Q: What is the starting design, and how does it sit on its target?

A: It is a 70-residue minibinder against a DUF3617 family protein from Erythrobacter.

Target: MKKSIFALCLVALLTTAHGLTPTHAESTAGNLIELKSGTWKADIKLLNLASQTVVQTSEAKLCASDQITSFDQIEKVFLNKYLEAGCSLSDREFNSLNNVTILKAKMTCGALSGPISIASGNNDIKVGVEMSGDPGNGVVVGKDMKTNFDWQHVANEC

Starting binder: SSEAALEAAYLFLLAFAKSAASEGSDSPDIEYTKNGPLSDEVRRHLESLLREARRRGRRRLARRIEEALQ

The two are predicted to dock like this:
Amino acid sequence: MKKSIFALCLVALLTTAHGLTPTHAESTAGNLIELKSGTWKADIKLLNLASQTVVQTSEAKLCASDQITSFDQIEKVFLNKYLEAGCSLSDREFNSLNNVTILKAKMTCGALSGPISIASGNNDIKVGVEMSGDPGNGVVVGKDMKTNFDWQHVANEC
Amino acid sequence: SSEAALEAAYLFLLAFAKSAASEGSDSPDIEYTKNGPLSDEVRRHLESLLREARRRGRRRLARRIEEALQ
Repeated sequence: MKKSIFALCLVALLTTAHGLTPTHAESTAGNLIELKSGTWKADIKLLNLASQTVVQTSEAKLCASDQITSFDQIEKVFLNKYLEAGCSLSDREFNSLNNVTILKAKMTCGALSGPISIASGNNDIKVGVEMSGDPGNGVVVGKDMKTNFDWQHVANEC
Repeated sequence: SSEAALEAAYLFLLAFAKSAASEGSDSPDIEYTKNGPLSDEVRRHLESLLREARRRGRRRLARRIEEALQ
């Protein structure tokens, strides 16, 4: 249950307890999520924000077994490992610009926390993660770091 | 929640190391592949997390970190 219990009108979302005022109503075509199932691949970059350099690069792939039609599904697919580890998102803020919908939120994983962004385009998903904190070993992980994932849909099959 | 922090720190760094497969989750599996040797910074953090995982008796996590350091 992502949007807490609804409470208003047919704002049906009513069950999101808040009837979602016009200021938060889903926009039309610009907010439609229609991301294809199949193989997605990402280029990944670790940035040091203090020196403004790329510290490390890597690649990833995933198989989306179903079409993705909501930001809840985007979170489940692209942040799955963090969610399974017990991380959570709060303070979600959505903005739309043309055909791109951008979620900004805070991700919290115990003592690690920080901003996360997800930009959804037609065939791409860009994720930025800036978490930091001391996981309990006396060393702060993630300080001045940002990881950028540039996911692209590359095949309809896995 | 200290366990969530340790796992998240590992996952944050894992994006740049050899990936370990998911443990049979129904969720889509993300497979990471690195594009060259680990940077010294990433390696040092993984080594620190490895020591902490061993100290906590987290044998599976420690093994995964060892694999990421290869």

The binder's first helix lies against target Tyr82, Cys109 and Pro135. Its strand pairs with target Glu59 and Lys61, and its second helix reaches target Asn137, Val141 and Met145. All structures and changes in binding here are computed, not measured.

Q: Are alanine in place of binder Gly36 and glycine in place of Glu52 likely to make the binder stickier?

A: No, predicted binding is unchanged. Ala36 gains a backbone hydrogen bond to target Gln56, while Gly52 gives up most of the contact with target Asn137. The starting design remains the running best.

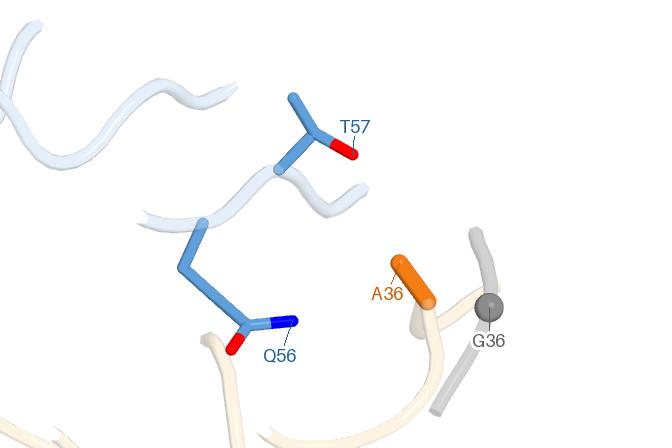
Alanine in place of Gly36 near target Gln56 and Thr57, with the old side chain gray, the new orange and target residues blue. These views use one predicted model apiece and draw its polar contacts as dashes; the text counts only contacts that most of the models share.

Q: Would valine in place of Glu7, with methionine in place of Phe16, be preferred over the running best?

A: No, neither design is predicted to bind better. Val7 settles against target Ala85, but Met16 keeps only target Gln56 from a patch that included Ile44 and Leu46. Gain and loss may cancel, and both mutations are dropped.

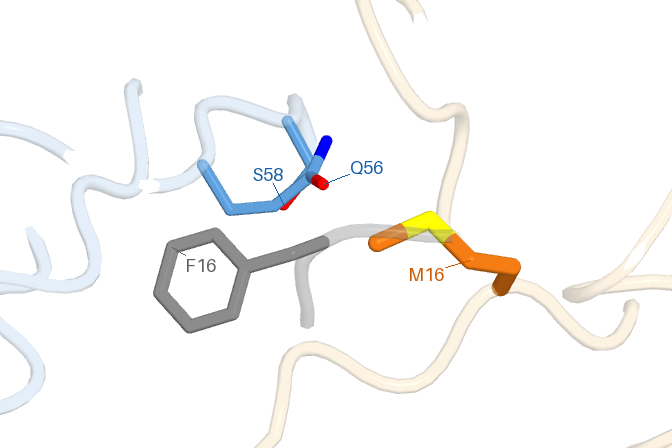
Methionine in place of Phe16 near target Gln56 and Ser58, with the old binder laid onto the new pose.

Q: Would ordering glycine in place of Ala4 give me a better binder?

A: No, an equivalent one is expected, so alanine stays. Its methyl group in the first helix only grazes the target around Ala85 and Cys109, so there is probably little to lose.

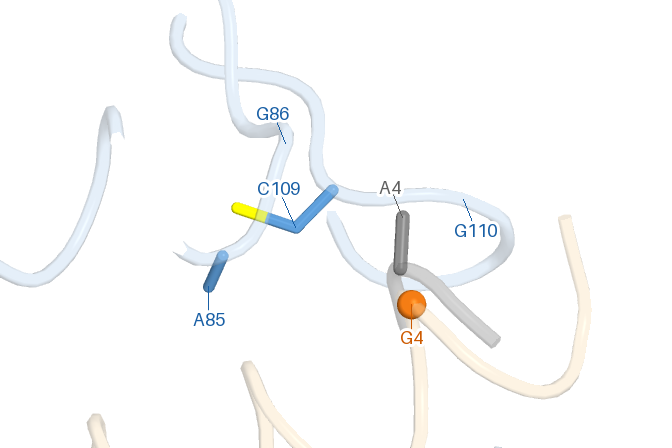
Glycine in place of Ala4 near target Ala85, Gly86, Cys109 and Gly110.

Q: How does glycine in place of Asn35, with isoleucine in place of Glu41, compare in affinity?

A: It closely matches the running best in the predictions and is set aside. Either loop residue at 35 just brushes target Ser58, and Ile41 rests on target Met145 as glutamate does.

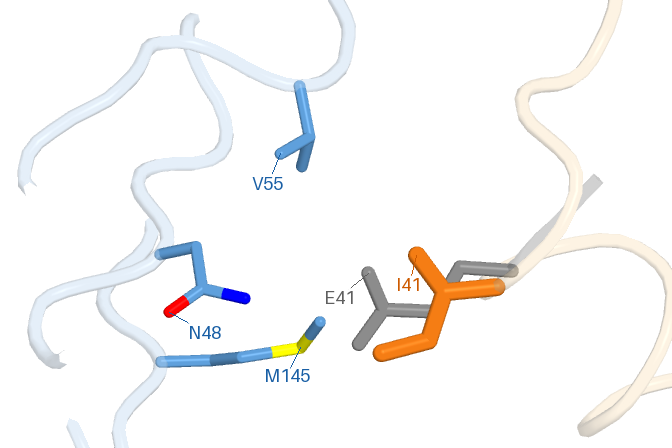
Isoleucine in place of Glu41 near target Asn48, Val55 and Met145.

Q: Is the binder stronger or weaker with phenylalanine in place of Ile30 and tyrosine in place of Glu52?

A: Neither, as modelled, and the pair is dropped. Phe30 adds target Ala60 and Lys81 to its neighbors Leu62 and Trp151, and Tyr52 adds target Gly136. Binder Arg56 loses its hydrogen bond to target Pro135, perhaps offsetting the extra packing.

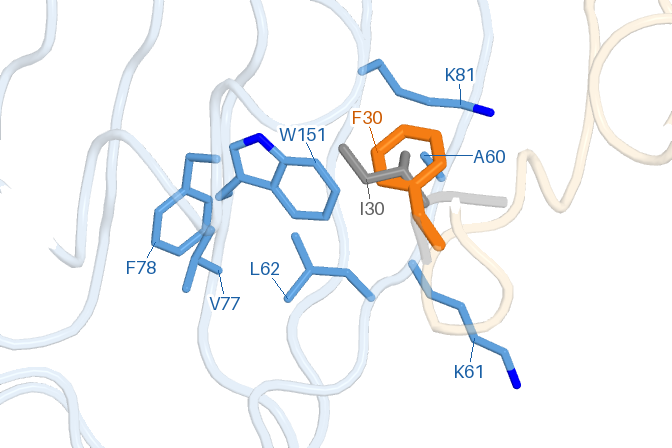
Phenylalanine in place of Ile30 among target Ala60, Leu62, Lys81 and Trp151.

Q: Is binding enhanced by isoleucine in place of Phe12 and leucine in place of Ile30?

A: No, it is computed to be essentially unaltered. Position 12 trades target Leu46, Gly142 and Met145 for Met131, and position 30 trades target Leu62 for Lys81. Both stay hydrophobic, which may explain the tolerance. Neither is kept.

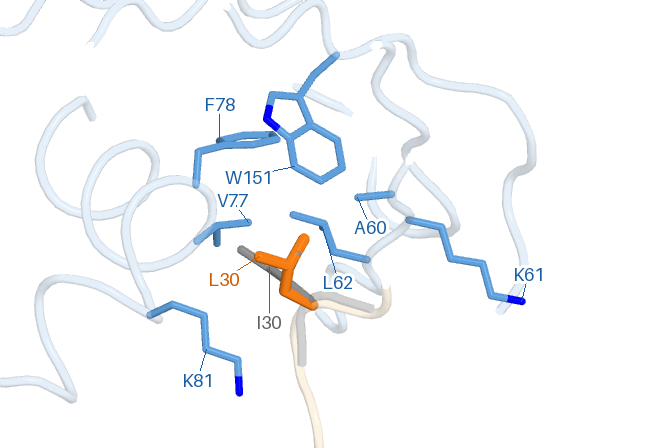
Leucine in place of Ile30 among target Leu62, Lys81 and Trp151.

Q: Would alanine in place of Ser1 and phenylalanine in place of Leu11 make it stickier?

A: Likely not; the prediction is level, so the running best stands. The binder's tip loses a faint contact with target Gly110, while Phe11 keeps target Lys81 and exchanges Tyr82 for Ala85.

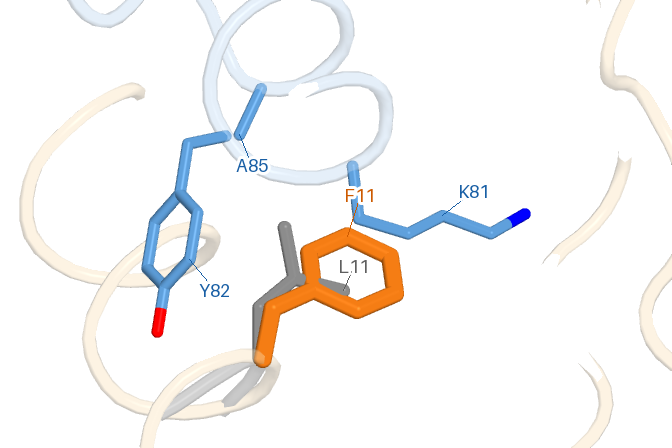
Phenylalanine in place of Leu11 near target Lys81, Tyr82 and Ala85.

Q: Would methionine in place of Phe12, with arginine in place of Lys34, be preferred?

A: Yes, it is predicted to bind better and becomes the running best. Met12 leaves the ring's contacts for target Tyr82 and Met131, plausibly because a flexible chain fits between them. Arg34, on the strand, lies against target Gln56, whereas lysine only skims Ser58. This step cannot separate their contributions.

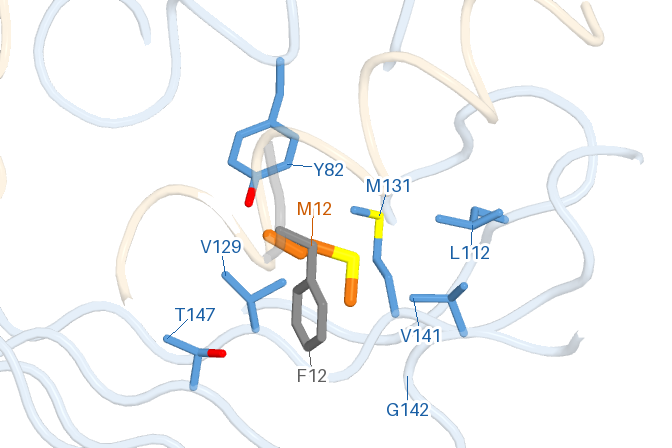
Methionine in place of Phe12 among target Tyr82, Leu112, Met131 and Val141.

Q: Would ordering glycine in place of Ala17 improve on that?

A: No, expect an equivalent binder, so Ala17 stays. Neither loop residue holds a steady target contact. Nearby, binder Pro28 and Ile30 gain target Asn80, while binder Phe16 loses some packing.

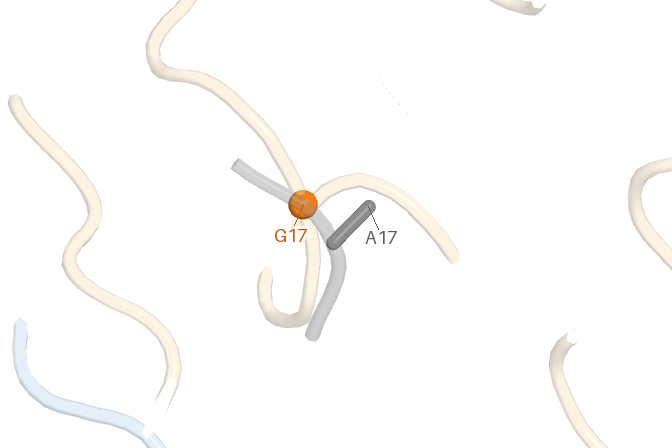
Glycine in place of Ala17, with no target residue close enough to draw.

Q: How does tyrosine in place of Glu31 compare in affinity?

A: It outperforms the running best in the predictions and replaces it. The strand keeps its backbone bond to target Lys61 but loses the salt bridge, while the backbones of binder Ser25 and Asp26 bond to target Glu84. Tyrosine favors strands and may steady this one, though its own contacts do not explain the gain.

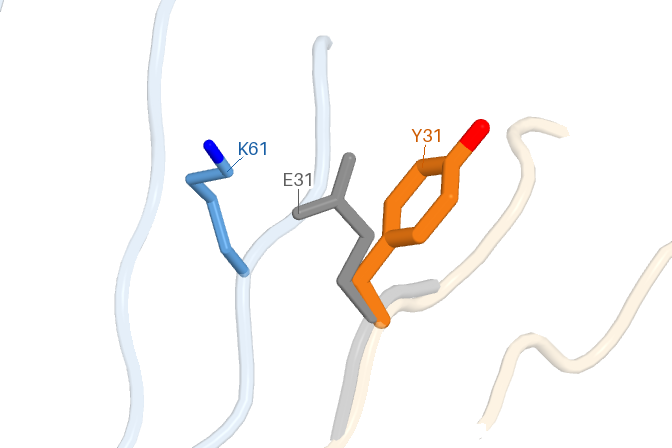
Tyrosine in place of Glu31 beside target Lys61.

Q: Does phenylalanine in place of Leu49 give a stronger binder or a weaker one?

A: A weaker one, as computed, so leucine stays. Position 49 shifts from target Pro135 to Val141, and binder Ser48 loses a backbone hydrogen bond to target Asn137. The ring may be too bulky for the second helix to sit as before.

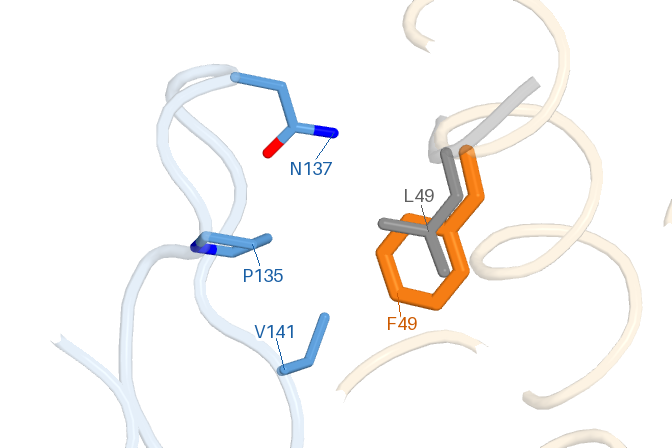
Phenylalanine in place of Leu49 near target Pro135, Asn137 and Val141.

Q: Is binding enhanced by isoleucine in place of Tyr32 and serine in place of Arg34?

A: No, predicted binding is greatly diminished, and both are rejected. Tyr32 lies on target Ile44 and Ala60, which the shorter isoleucine hardly reaches. Ser34 exchanges packing on target Gln56 for hydrogen bonds to Glu59, and binder Ala8 and Met12 lose target Tyr82. The new bonds apparently cannot replace the lost packing.

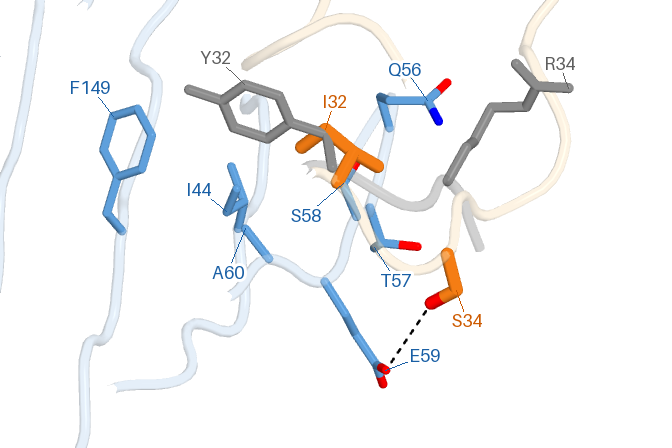
Isoleucine in place of Tyr32 and serine in place of Arg34 near target Ile44, Gln56, Glu59 and Ala60.

Q: Are tyrosine in place of Asp26 and aspartate in place of Glu41 likely to make it stickier?

A: No, likely less sticky, so neither stays. Tyr26 removes a like charge near target Glu84 and rests against it, but the backbone bonds from binder positions 25 and 26 disappear. The shorter Asp41 loses even a light touch on target Met145. Either mutation could be responsible.

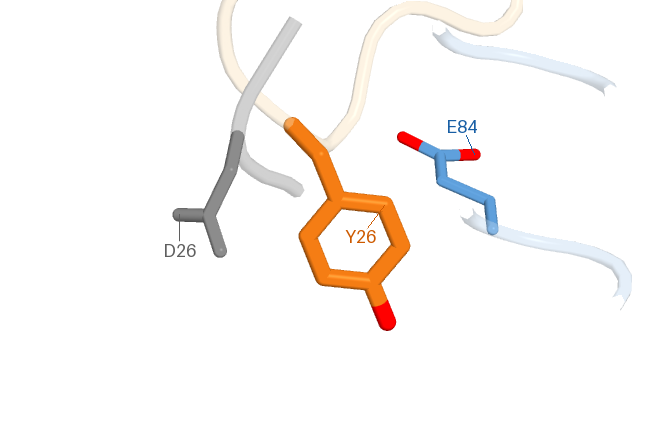
Tyrosine in place of Asp26 beside target Glu84, with the old binder laid onto the new pose.

Q: Would glutamate in place of Tyr31, with isoleucine in place of Tyr32, be preferred?

A: No, the running best is predicted to bind far better and stays. The salt bridge to target Lys61 returns, the bonds to target Glu84 vanish, and Ile32 again scarcely meets target Ile44 and Ala60. This undoes an earlier gain, but two large losses sharing Ile32 suggest that the ring at 32 also matters.

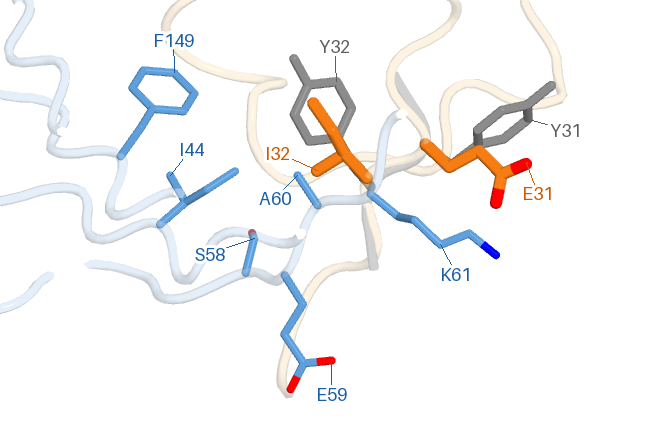
Glutamate in place of Tyr31 and isoleucine in place of Tyr32 near target Ile44, Ala60 and Lys61.

Q: Would ordering histidine in place of Leu38 and isoleucine in place of Glu52 give me a better binder?

A: No, a much worse one is expected, and both are discarded. Either loop residue at 38 only brushes target Gln56. Ile52 moves from target Asn137 to Pro135 and Gly136, and the bonds to target Glu84 go. These contacts do not clearly explain so large a drop.

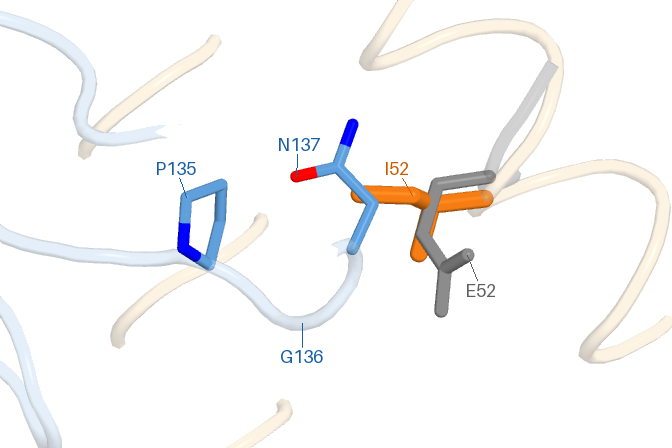
Isoleucine in place of Glu52 near target Pro135, Gly136 and Asn137.

Q: How does phenylalanine in place of Ile30 compare on its own?

A: Its predicted affinity falls short, so isoleucine stays. The ring keeps target Leu62 and Trp151 and adds Lys81, but binder Ala8, Phe16 and Ser22 lose packing. Since it was tolerated alongside Tyr52 in the starting design, its cost may depend on its surroundings.

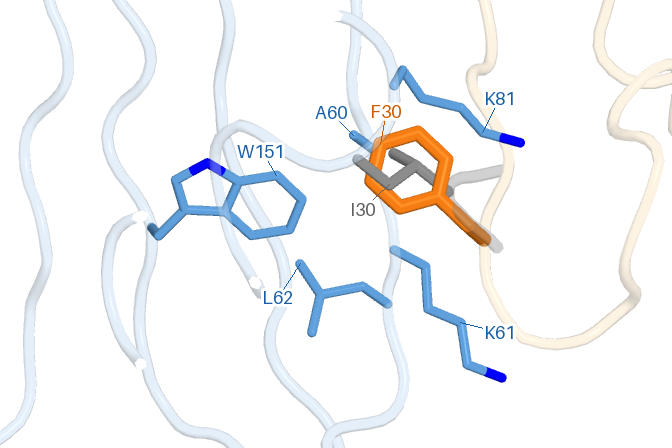
Phenylalanine in place of Ile30 among target Leu62, Lys81 and Trp151.

Q: Is it stronger or weaker with glycine in place of Ala15 and alanine in place of Lys18?

A: Stronger, as modelled, making this the running best. Gly15 lacks alanine's backbone bond to target Ser58, but Ala18 nestles against target Phe78 and Trp151, where lysine has no steady contact. Binder Phe16 leaves target Ile44, Leu46 and Gln56, while Met12 gains target Leu112. Glycine's flexibility and alanine's small, uncharged side chain may together let the loop reseat.

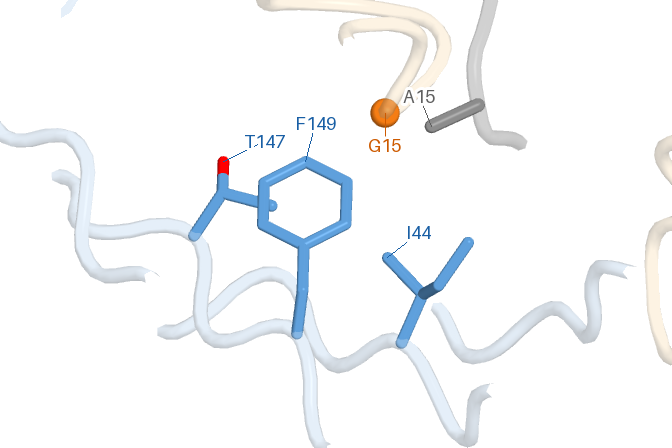
Glycine in place of Ala15 near target Ile44, Thr147 and Phe149.

Q: Is binding enhanced by aspartate in place of Arg34 and leucine in place of Glu41?

A: No, it is computed to be sharply diminished, so neither is kept. Leu41 adds target Val55 to Met145, but short, acidic Asp34 loses target Gln56, and binder Met12 and Ala17 lose backbone bonds to target Tyr82 and Asn80. Position 41 tolerated isoleucine earlier, which casts suspicion on Asp34 without isolating it.

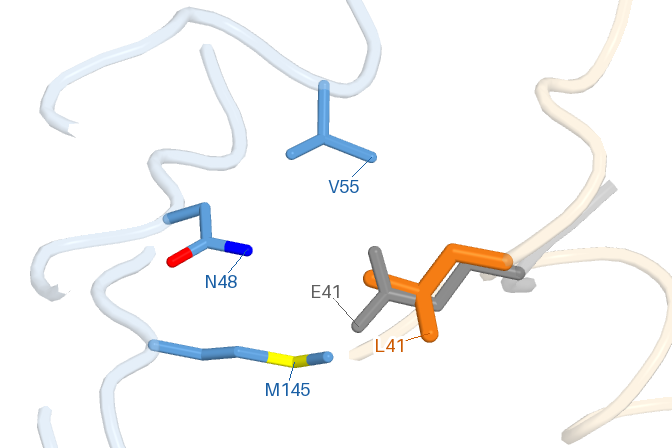
Leucine in place of Glu41 near target Asn48, Val55 and Met145.

Q: Which design is best overall?

A: The one carrying Met12, Gly15, Ala18, Tyr31 and Arg34. It is predicted to bind far better than the start, with a confidently modelled interface.

Final binder: SSEAALEAAYLMLLGFAASAASEGSDSPDIYYTRNGPLSDEVRRHLESLLREARRRGRRRLARRIEEALQ

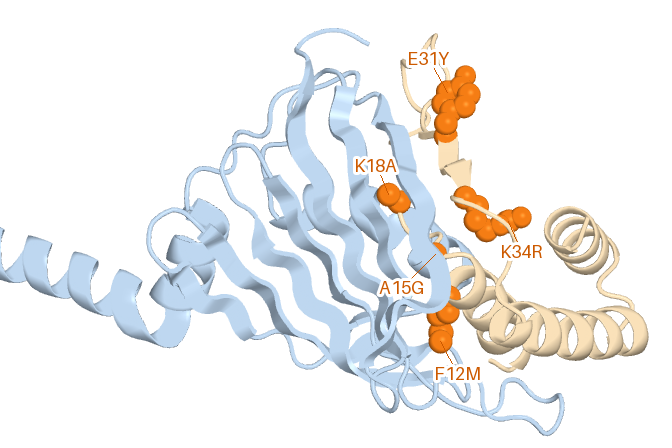
The final complex, with the target pale blue, the binder pale orange and side chains that differ from the start as orange spheres.

Q: What does this target want from a binder?

A: The predictions favor a strand paired with the target's backbone from Thr57 to Lys61, flanked by well-fitted hydrophobic contacts. On that strand they favor isoleucine at 30 against target Leu62, tyrosine at 31, an aromatic ring at 32 over target Ile44 and Ala60, and a long arginine at 34 against target Gln56.

In the first helix, they favor small residues near target Cys109 and Pro135, and flexible methionine at 12 against target Tyr82, Leu112 and Met131. The following loop does best with glycine at 15 and alanine at 18, the latter against target Phe78 and Trp151. In the second helix, leucine at 49 suits target Pro135. The preferences at 12, 15, 18 and 34 rest on paired mutations and are less certain.

The predictions argue against phenylalanine at 49, or at 30 once Met12, Tyr31 and Arg34 are present, and more tentatively against isoleucine at 32 and short side chains at 34. They also caution against trading packing for an extra hydrogen bond or salt bridge.